Researcher: The target is a bacterial cysteine-rich CPCC domain-containing protein: MMKKGEYLCPCCMNYSLSTEREYEVCSICGWEDDPVQFDDPDFYGGANQMSLNDARKCFEKYTNINCKKIKA

The starting antibody Fv is: VH: QVQLVQSGAEVKKPGSSVKVSCKASGGTFSKLVISWVRQAPGQGLEYLGWIDVKFGKTKYNEKFKGRVTITADKSTSTAYMELSSLRSEDTAVYYCARLAFYDPYTSDLSDYWGQGTMVTVSS VL: DVVMTQSPLSLPVTLGQPASISCRSSQSLLTSKGNTYFYWFQQRPGQSPRRLIYKVSNRDSGVPDRFSGSGSGTDFTLKISRVEAEDVGVYYCMQALQFPPTFGQGTKLEIK

Computed backbone of the complex, before any changes:
């Protein structure tokens, strides 16, 4: 049985990750746990389409991180 | 000290593809994030994308979406950039580089650049 | 994309004299963690680019101390206190906060 939920997703703060800083996709909010974005929440150059701080704001409003899809 | 050595120059016809290699030595390849940058003759620098070798994770400049593929082979310590559907405006020197602002695993802040690979696209 | 605008684009300088290159970004490059994702590169004739300055003001290993970087947010400057013959080349600024990283147009430094 895989160990799940030991780590908080830095976007939605649910215990949804089995690893940290390894690009695991959170099953709840869709955030990809990019190690550079983990360390600097305003960095846009990582795996996600937005910064961690932008994704946090998006999740608070929409309970997912699809804000870019809505605007596009 | 990491060294990046690229494959030799290529002459290609429009519509074909090119795959440039970038062999790393002198460090731990699996801890590298490799960037690809190009420079058309007499022009400035243009960023193509990156690969995090440990995880195989990539990100591409939208300008090249669908045409660029970046891969890595850990067994040979070699990264690759493939550009498809070549056009004459793709004529450029292609560089691989380790640009430390994308490196989550080390305090080594040094940048390293390959020597460049000239790709000429002509009809 | 973030636009990086360099000035001047051509910079003839007398040996031993100072040189200064400006770069402006179309948006701030500073994060709440205090990182400013701004960089200077040098490309000597016939060579690959090499980074000179990272995160605004930090010189890379092996870069002479006559090179210095300064600036904040959107306005950045590279200074060479005393230009030497080996400084000939093209200088590029670059931002890496936003994806894709983008470069300035380049400043060609020549000895006159």
């Amino acid at each position: 049985m895989m160990k799940k939920g030991e780590y908080l997703c830095p976007c939605c703060m649910n215990y949804s990750l089995s690893t940290e800083r390894e690009y695991e996709v959170c099953s709840i909010c869709g955030w990809e746990d990019d190690p550079v974005q983990f360390d600097d929440p305003d960095f846009y150059g990582g795996a996600n389409q937005m910064s961690l701080n932008d994704a946090r704001k998006c999740f608070e409003k929409y309970t997912n991180i699809n804000c870019k899809k809505i605007k596009a | 000290q990491v060294q990046l050595v690229q494959s030799g120059a290529e002459v290609k016809k429009p519509g074909s593809s090119v795959k440039v290699s970038c062999k790393a030595s002198g460090g731990t390849f699996s801890k590298l994030v490799i960037s690809w940058v190009r420079q058309a003759p007499g022009q400035g620098l243009e960023y193509l994308g990156w690969i995090d070798v440990k995880f195989g994770k990539t990100k591409y400049n939208e300008k090249f979406k669908g045409r660029v593929t970046i891969t890595a082979d850990k067994s040979t310590s070699t990264a690759y950039m493939e550009l498809s559907s070549l056009r004459s405006e793709d004529t450029a020197v292609y560089y691989c580089a380790r640009l430390a602002f994308y490196d989550p695993y080390t305090s080594d802040l040094s940048d390293y650049w390959g020597q460049g690979t000239m790709v000429t696209v002509s009809s | 994309d973030v636009v990086m605008t360099q000035s001047p684009l051509s910079l003839p300088v007398t040996l031993g004299q100072p040189a200064s290159i400006s770069c402006r970004s179309s948006q701030s490059l500073l994060t709440s963690k205090g990182n400013t994702y701004f960089y200077w590169f040098q490309q000597r004739p016939g060579q690959s680019p090499r980074r000179l300055i990272y995160k605004v003001s930090n010189r890379d290993s092996g870069v002479p101390d006559r090179f210095s970087g300064s600036g904040s947010g959107t306005d950045f400057t590279l200074k060479i206190s005393r230009v030497e013959a080996e400084d000939v080349g093209v200088y590029y600024c670059m931002q890496a906060l936003q994806f894709p990283p983008t470069f300035g147009q380049g400043t060609k430094l020549e000895i006159k």

Modeller: All structures and effects here come from comparing computed predictions, not from measurement.

Researcher: Numbering each chain sequentially (H: heavy, L: light, target unprefixed), is L:serine 32 to glycine with L:tyrosine 37 to leucine an improvement?

Modeller: No, it's a large predicted step backward. Both side-chain hydrogen bonds disappear, from L:Ser32 to Asp42 and L:Tyr37 to Asp40, although leucine still touches Phe43. These aspartates probably want hydroxyl partners. The start remains the reference.

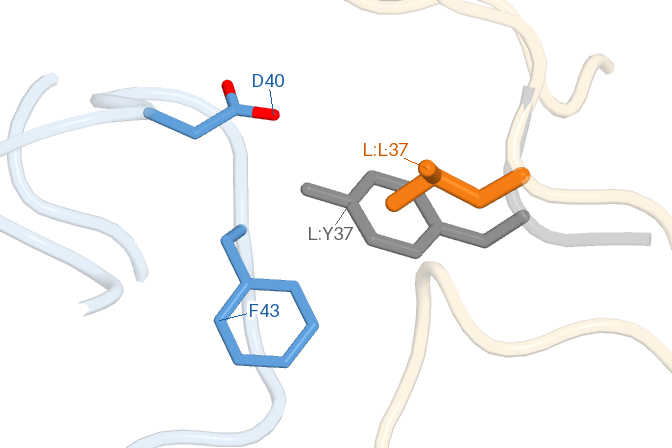
L:tyrosine 37 to leucine beside Asp40 and Phe43, with the old side chain gray, the new orange and the target blue. These views use one predicted model apiece and draw its polar contacts as dashes; the text counts only contacts that most of the models share.

Researcher: With L:valine 56 to glycine and L:glutamine 98 to tyrosine, does the candidate bind more tightly?

Modeller: Yes, it's predicted to, and it becomes the reference. L:Tyr98 meets Tyr44 as glutamine did, perhaps offering that ring more surface, while H:Tyr102 gains hydrogen bonds to Tyr23 and Asp34. Position L:56 makes no lasting contact, but the mutations aren't separated.

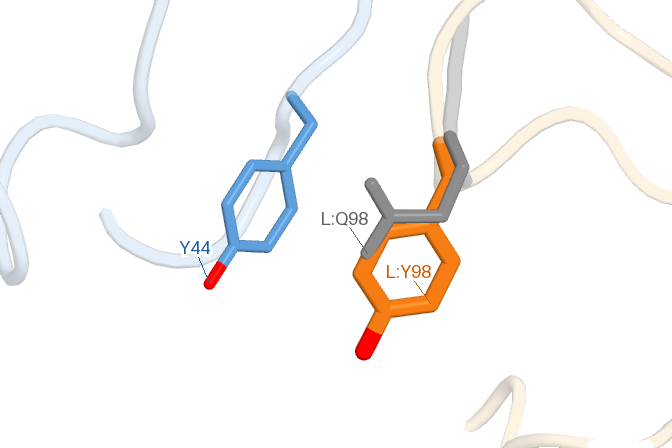
L:glutamine 98 to tyrosine beside Tyr44.

Researcher: How do H:phenylalanine 55 to leucine, H:proline 104 to asparagine, L:lysine 33 to glutamine and L:phenylalanine 99 to methionine alter recognition?

Modeller: Predicted recognition worsens. H:Asn104 hydrogen-bonds to the Pro35 backbone, but L:Met99 only grazes Gly45, where phenylalanine rested. H:Trp50 and H:Lys59 lose hydrogen bonds to the Gly45 and Tyr44 backbones, which may outweigh the gain.

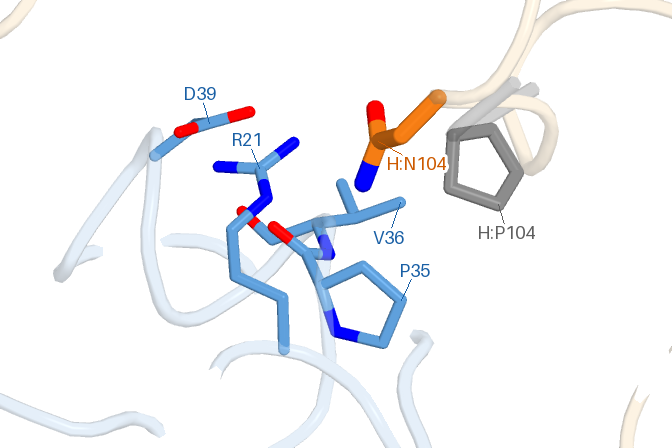
H:proline 104 to asparagine near Pro35 and Val36.

Researcher: Does H:phenylalanine 101 to tryptophan improve binding?

Modeller: Yes, in the prediction, and it carries forward. Phenylalanine had no stable contact, whereas the larger indole reaches Phe43 and Gly45, plausibly explaining the gain.

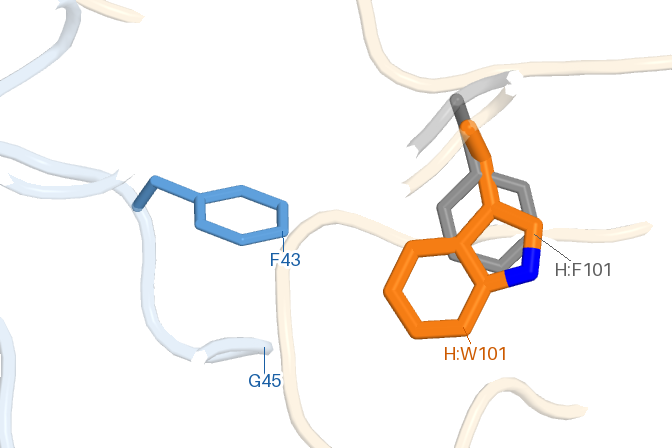
H:phenylalanine 101 to tryptophan beside Phe43 and Gly45.

Researcher: Do H:proline 104 to aspartate and L:tyrosine 37 to valine make a better binder?

Modeller: No, a far worse one is predicted. H:Asp104 gives up proline's packing against Pro35 and Val36 and brings negative charge near Asp39. L:Val37, short and without a hydroxyl, loses both Asp40 and Phe43. Either could be responsible.

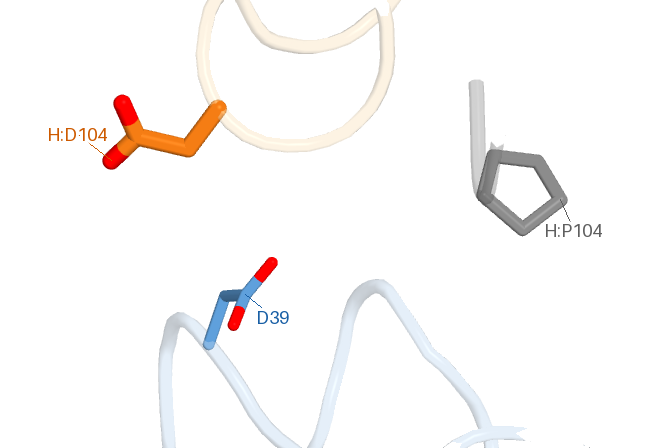
H:proline 104 to aspartate near Asp39, with the old binder overlaid on the new pose.

Researcher: How would you classify H:aspartate 52 to valine, H:phenylalanine 55 to valine, H:tyrosine 105 to phenylalanine and H:leucine 109 to proline together?

Modeller: As enhancing predicted affinity, so all four enter the reference. Both valines and H:Phe105 lie against Tyr23, suggesting that nonpolar surroundings compensate for losing aspartate's hydrogen bond to it. H:Lys54 gains a salt bridge to Glu22, while position H:109 stays off the interface. No single mutation can take the credit.

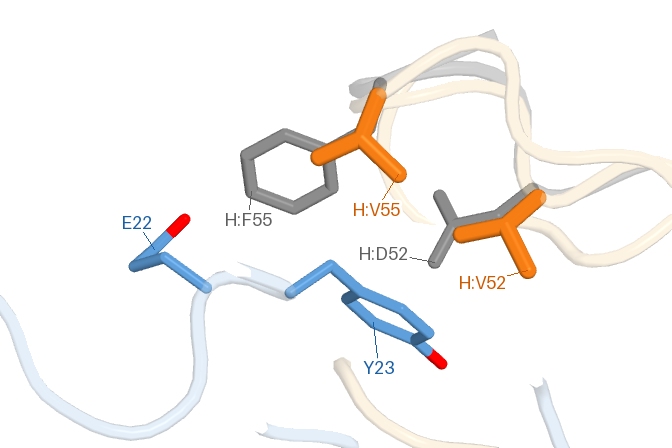
H:phenylalanine 55 to valine and H:aspartate 52 to valine beside Glu22 and Tyr23.

Researcher: Is H:valine 55 to phenylalanine with H:aspartate 103 to glutamine an improvement over the reference?

Modeller: No, it's predicted to be on par, so the reference stands. Phenylalanine regains contact with Glu22 as the H:Lys54 salt bridge goes, possibly an even trade. H:Gln103 loses only a faint contact with Val36.

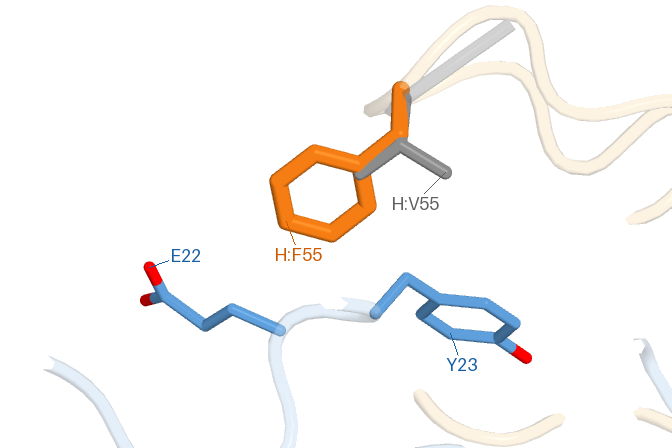
H:valine 55 to phenylalanine beside Glu22 and Tyr23.

Researcher: Does the candidate with H:valine 52 to proline and L:tyrosine 98 to aspartate bind more tightly?

Modeller: No; modelled binding is much weaker. Contacts with Tyr23 and Tyr44 persist, and L:Asp98 even forms a salt bridge with Lys71. However, H:Trp50 and H:Lys59 lose their bonds to Gly45 and Tyr44, perhaps because proline distorts the loop between them.

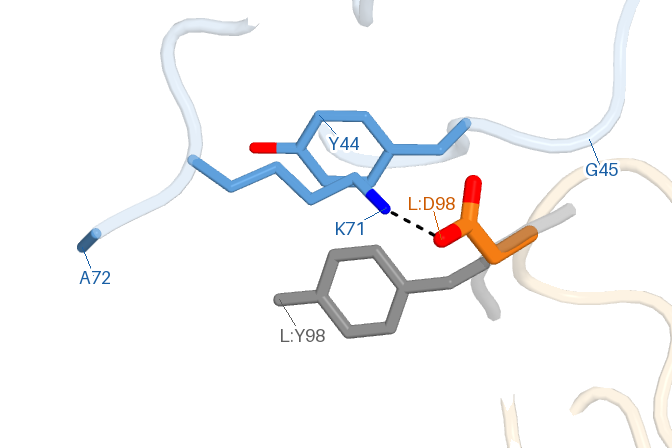
L:tyrosine 98 to aspartate near Tyr44 and Lys71.

Researcher: How does H:phenylalanine 105 to lysine alter recognition?

Modeller: Recognition is expected to worsen. Lysine lies against Arg21 instead of Tyr23, H:Trp101 leaves Phe43, and those same backbone bonds vanish. The ring on Tyr23 may help seat the wider interface.

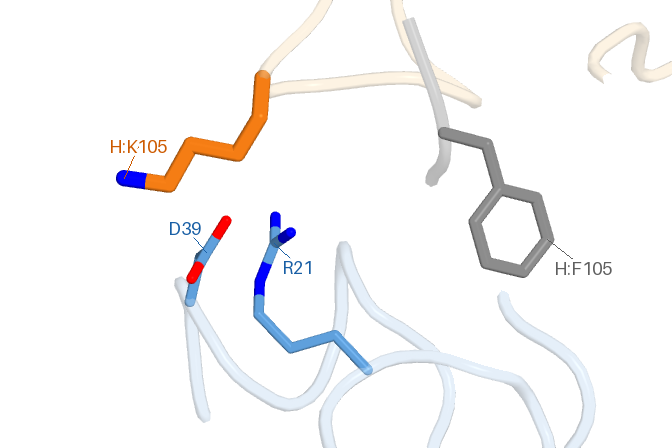
H:phenylalanine 105 to lysine near Arg21 and Asp39, with the old binder overlaid on the new pose.

Researcher: Do H:tryptophan 50 to valine and H:lysine 57 to histidine improve binding?

Modeller: No, they make predicted binding far worse. Valine replaces neither the indole's hydrogen bond to Gly45 nor its cover over Gly46 and Ala47. Histidine, usually uncharged, exchanges the Glu32 salt bridge for a hydrogen bond. Both losses could matter.

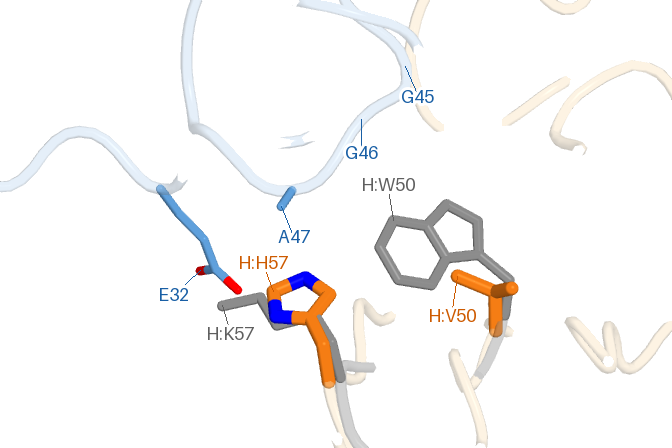
H:lysine 57 to histidine and H:tryptophan 50 to valine near Glu32, Gly45, Gly46 and Ala47.

Researcher: Does H:lysine 57 to tyrosine alone make a better binder?

Modeller: No, a worse one, as modelled. Tyrosine still touches Glu32 but loses the salt bridge and the Ala47 contact, suggesting that positive charge matters here.

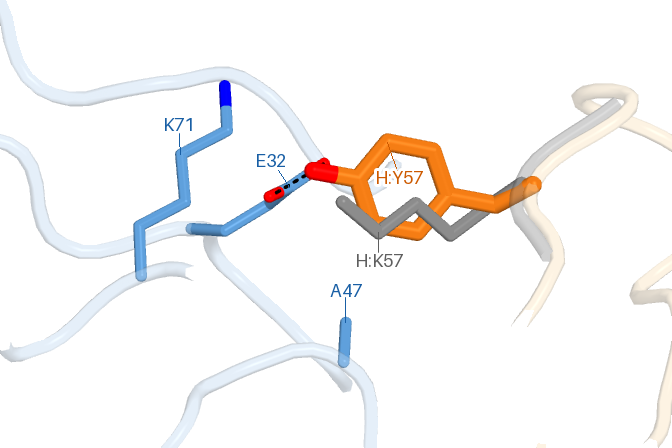
H:lysine 57 to tyrosine near Glu32 and Ala47.

Researcher: How would you classify H:valine 52 to aspartate, H:aspartate 103 to phenylalanine, L:leucine 97 to threonine and L:tyrosine 98 to glutamine?

Modeller: As strongly detrimental to computed affinity. H:Phe103 reaches Tyr23 and L:Gln98 keeps Tyr44, but H:Asp52 sits near the like-charged Glu32, and L:Thr97 loses leucine's packing against Phe43 and Tyr44. Repulsion and lost packing are plausible causes.

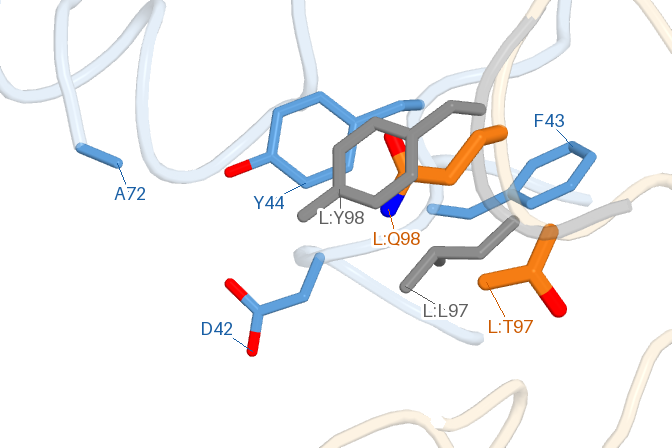
L:leucine 97 to threonine and L:tyrosine 98 to glutamine near Phe43 and Tyr44.

Researcher: Is L:tyrosine 98 to methionine an improvement?

Modeller: No, it's on par in the prediction, so tyrosine stays. Methionine also rests against Tyr44, suggesting that a sizeable, largely nonpolar side chain suffices without a ring.

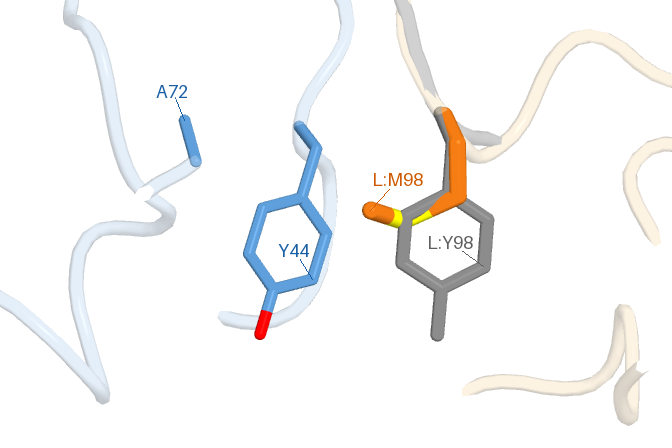
L:tyrosine 98 to methionine near Tyr44 and Ala72.

Researcher: Does the H:tryptophan 101 to threonine candidate bind more tightly?

Modeller: No, predicted binding is essentially unchanged, and tryptophan stays. Threonine only brushes Phe43, where tryptophan packed. The indole's Gly45 contact is already absent from this reference, but the contacts don't fully explain why its bulk is now dispensable.

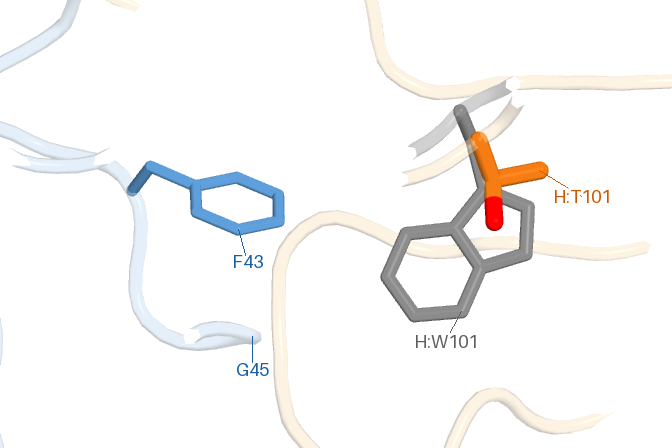
H:tryptophan 101 to threonine near Phe43 and Gly45.

Researcher: How do H:aspartate 103 to tryptophan and L:leucine 97 to isoleucine alter recognition?

Modeller: Modelled recognition worsens. H:Trp103 merely skims Val36, as aspartate did. L:Ile97 keeps its backbone hydrogen bonds but stops packing against Phe43 and Tyr44, perhaps because it branches closer to the backbone. H:Trp50 and H:Lys59 also lose their bonds to Gly45 and Tyr44.

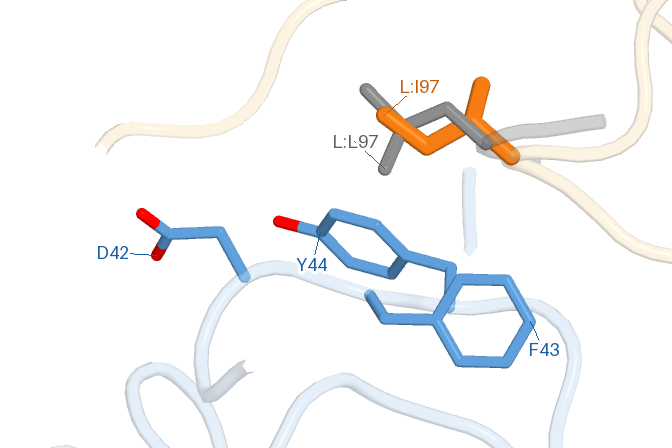
L:leucine 97 to isoleucine near Asp42, Phe43 and Tyr44.

Researcher: Which design is best overall?

Modeller: The reference carrying H:Val52, H:Val55, H:Trp101, H:Phe105, H:Pro109, L:Gly56 and L:Tyr98 has a confidently modelled interface and is predicted to bind far better than the start: VH: QVQLVQSGAEVKKPGSSVKVSCKASGGTFSKLVISWVRQAPGQGLEYLGWIVVKVGKTKYNEKFKGRVTITADKSTSTAYMELSSLRSEDTAVYYCARLAWYDPFTSDPSDYWGQGTMVTVSS VL: DVVMTQSPLSLPVTLGQPASISCRSSQSLLTSKGNTYFYWFQQRPGQSPRRLIYKGSNRDSGVPDRFSGSGSGTDFTLKISRVEAEDVGVYYCMQALYFPPTFGQGTKLEIK

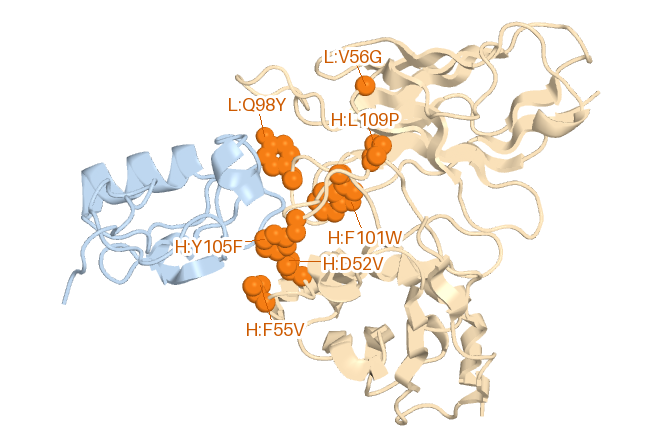
The final complex, with the target pale blue, the binder pale orange and the changed side chains as orange spheres.

Researcher: What does this target want from a binder?

Modeller: The predictions favor a grip on its loop from Asp40 to Asn48: hydroxyls at L:32 and L:37 for the aspartates, leucine at L:97 and tyrosine or methionine at L:98 for the aromatic residues, and H:Trp50 and H:Lys59 for the backbone. They also favor nonpolar side chains at H:52, H:55, H:104 and H:105 around Tyr23, the hydrogen-bonding H:Tyr102, and lysine at H:57 opposite Glu32. Position H:101 accepts tryptophan or threonine. They argue against shrinking H:Trp50 or L:Tyr37 and against placing acids near Glu32 or Asp39, although those warnings rest on combined mutations.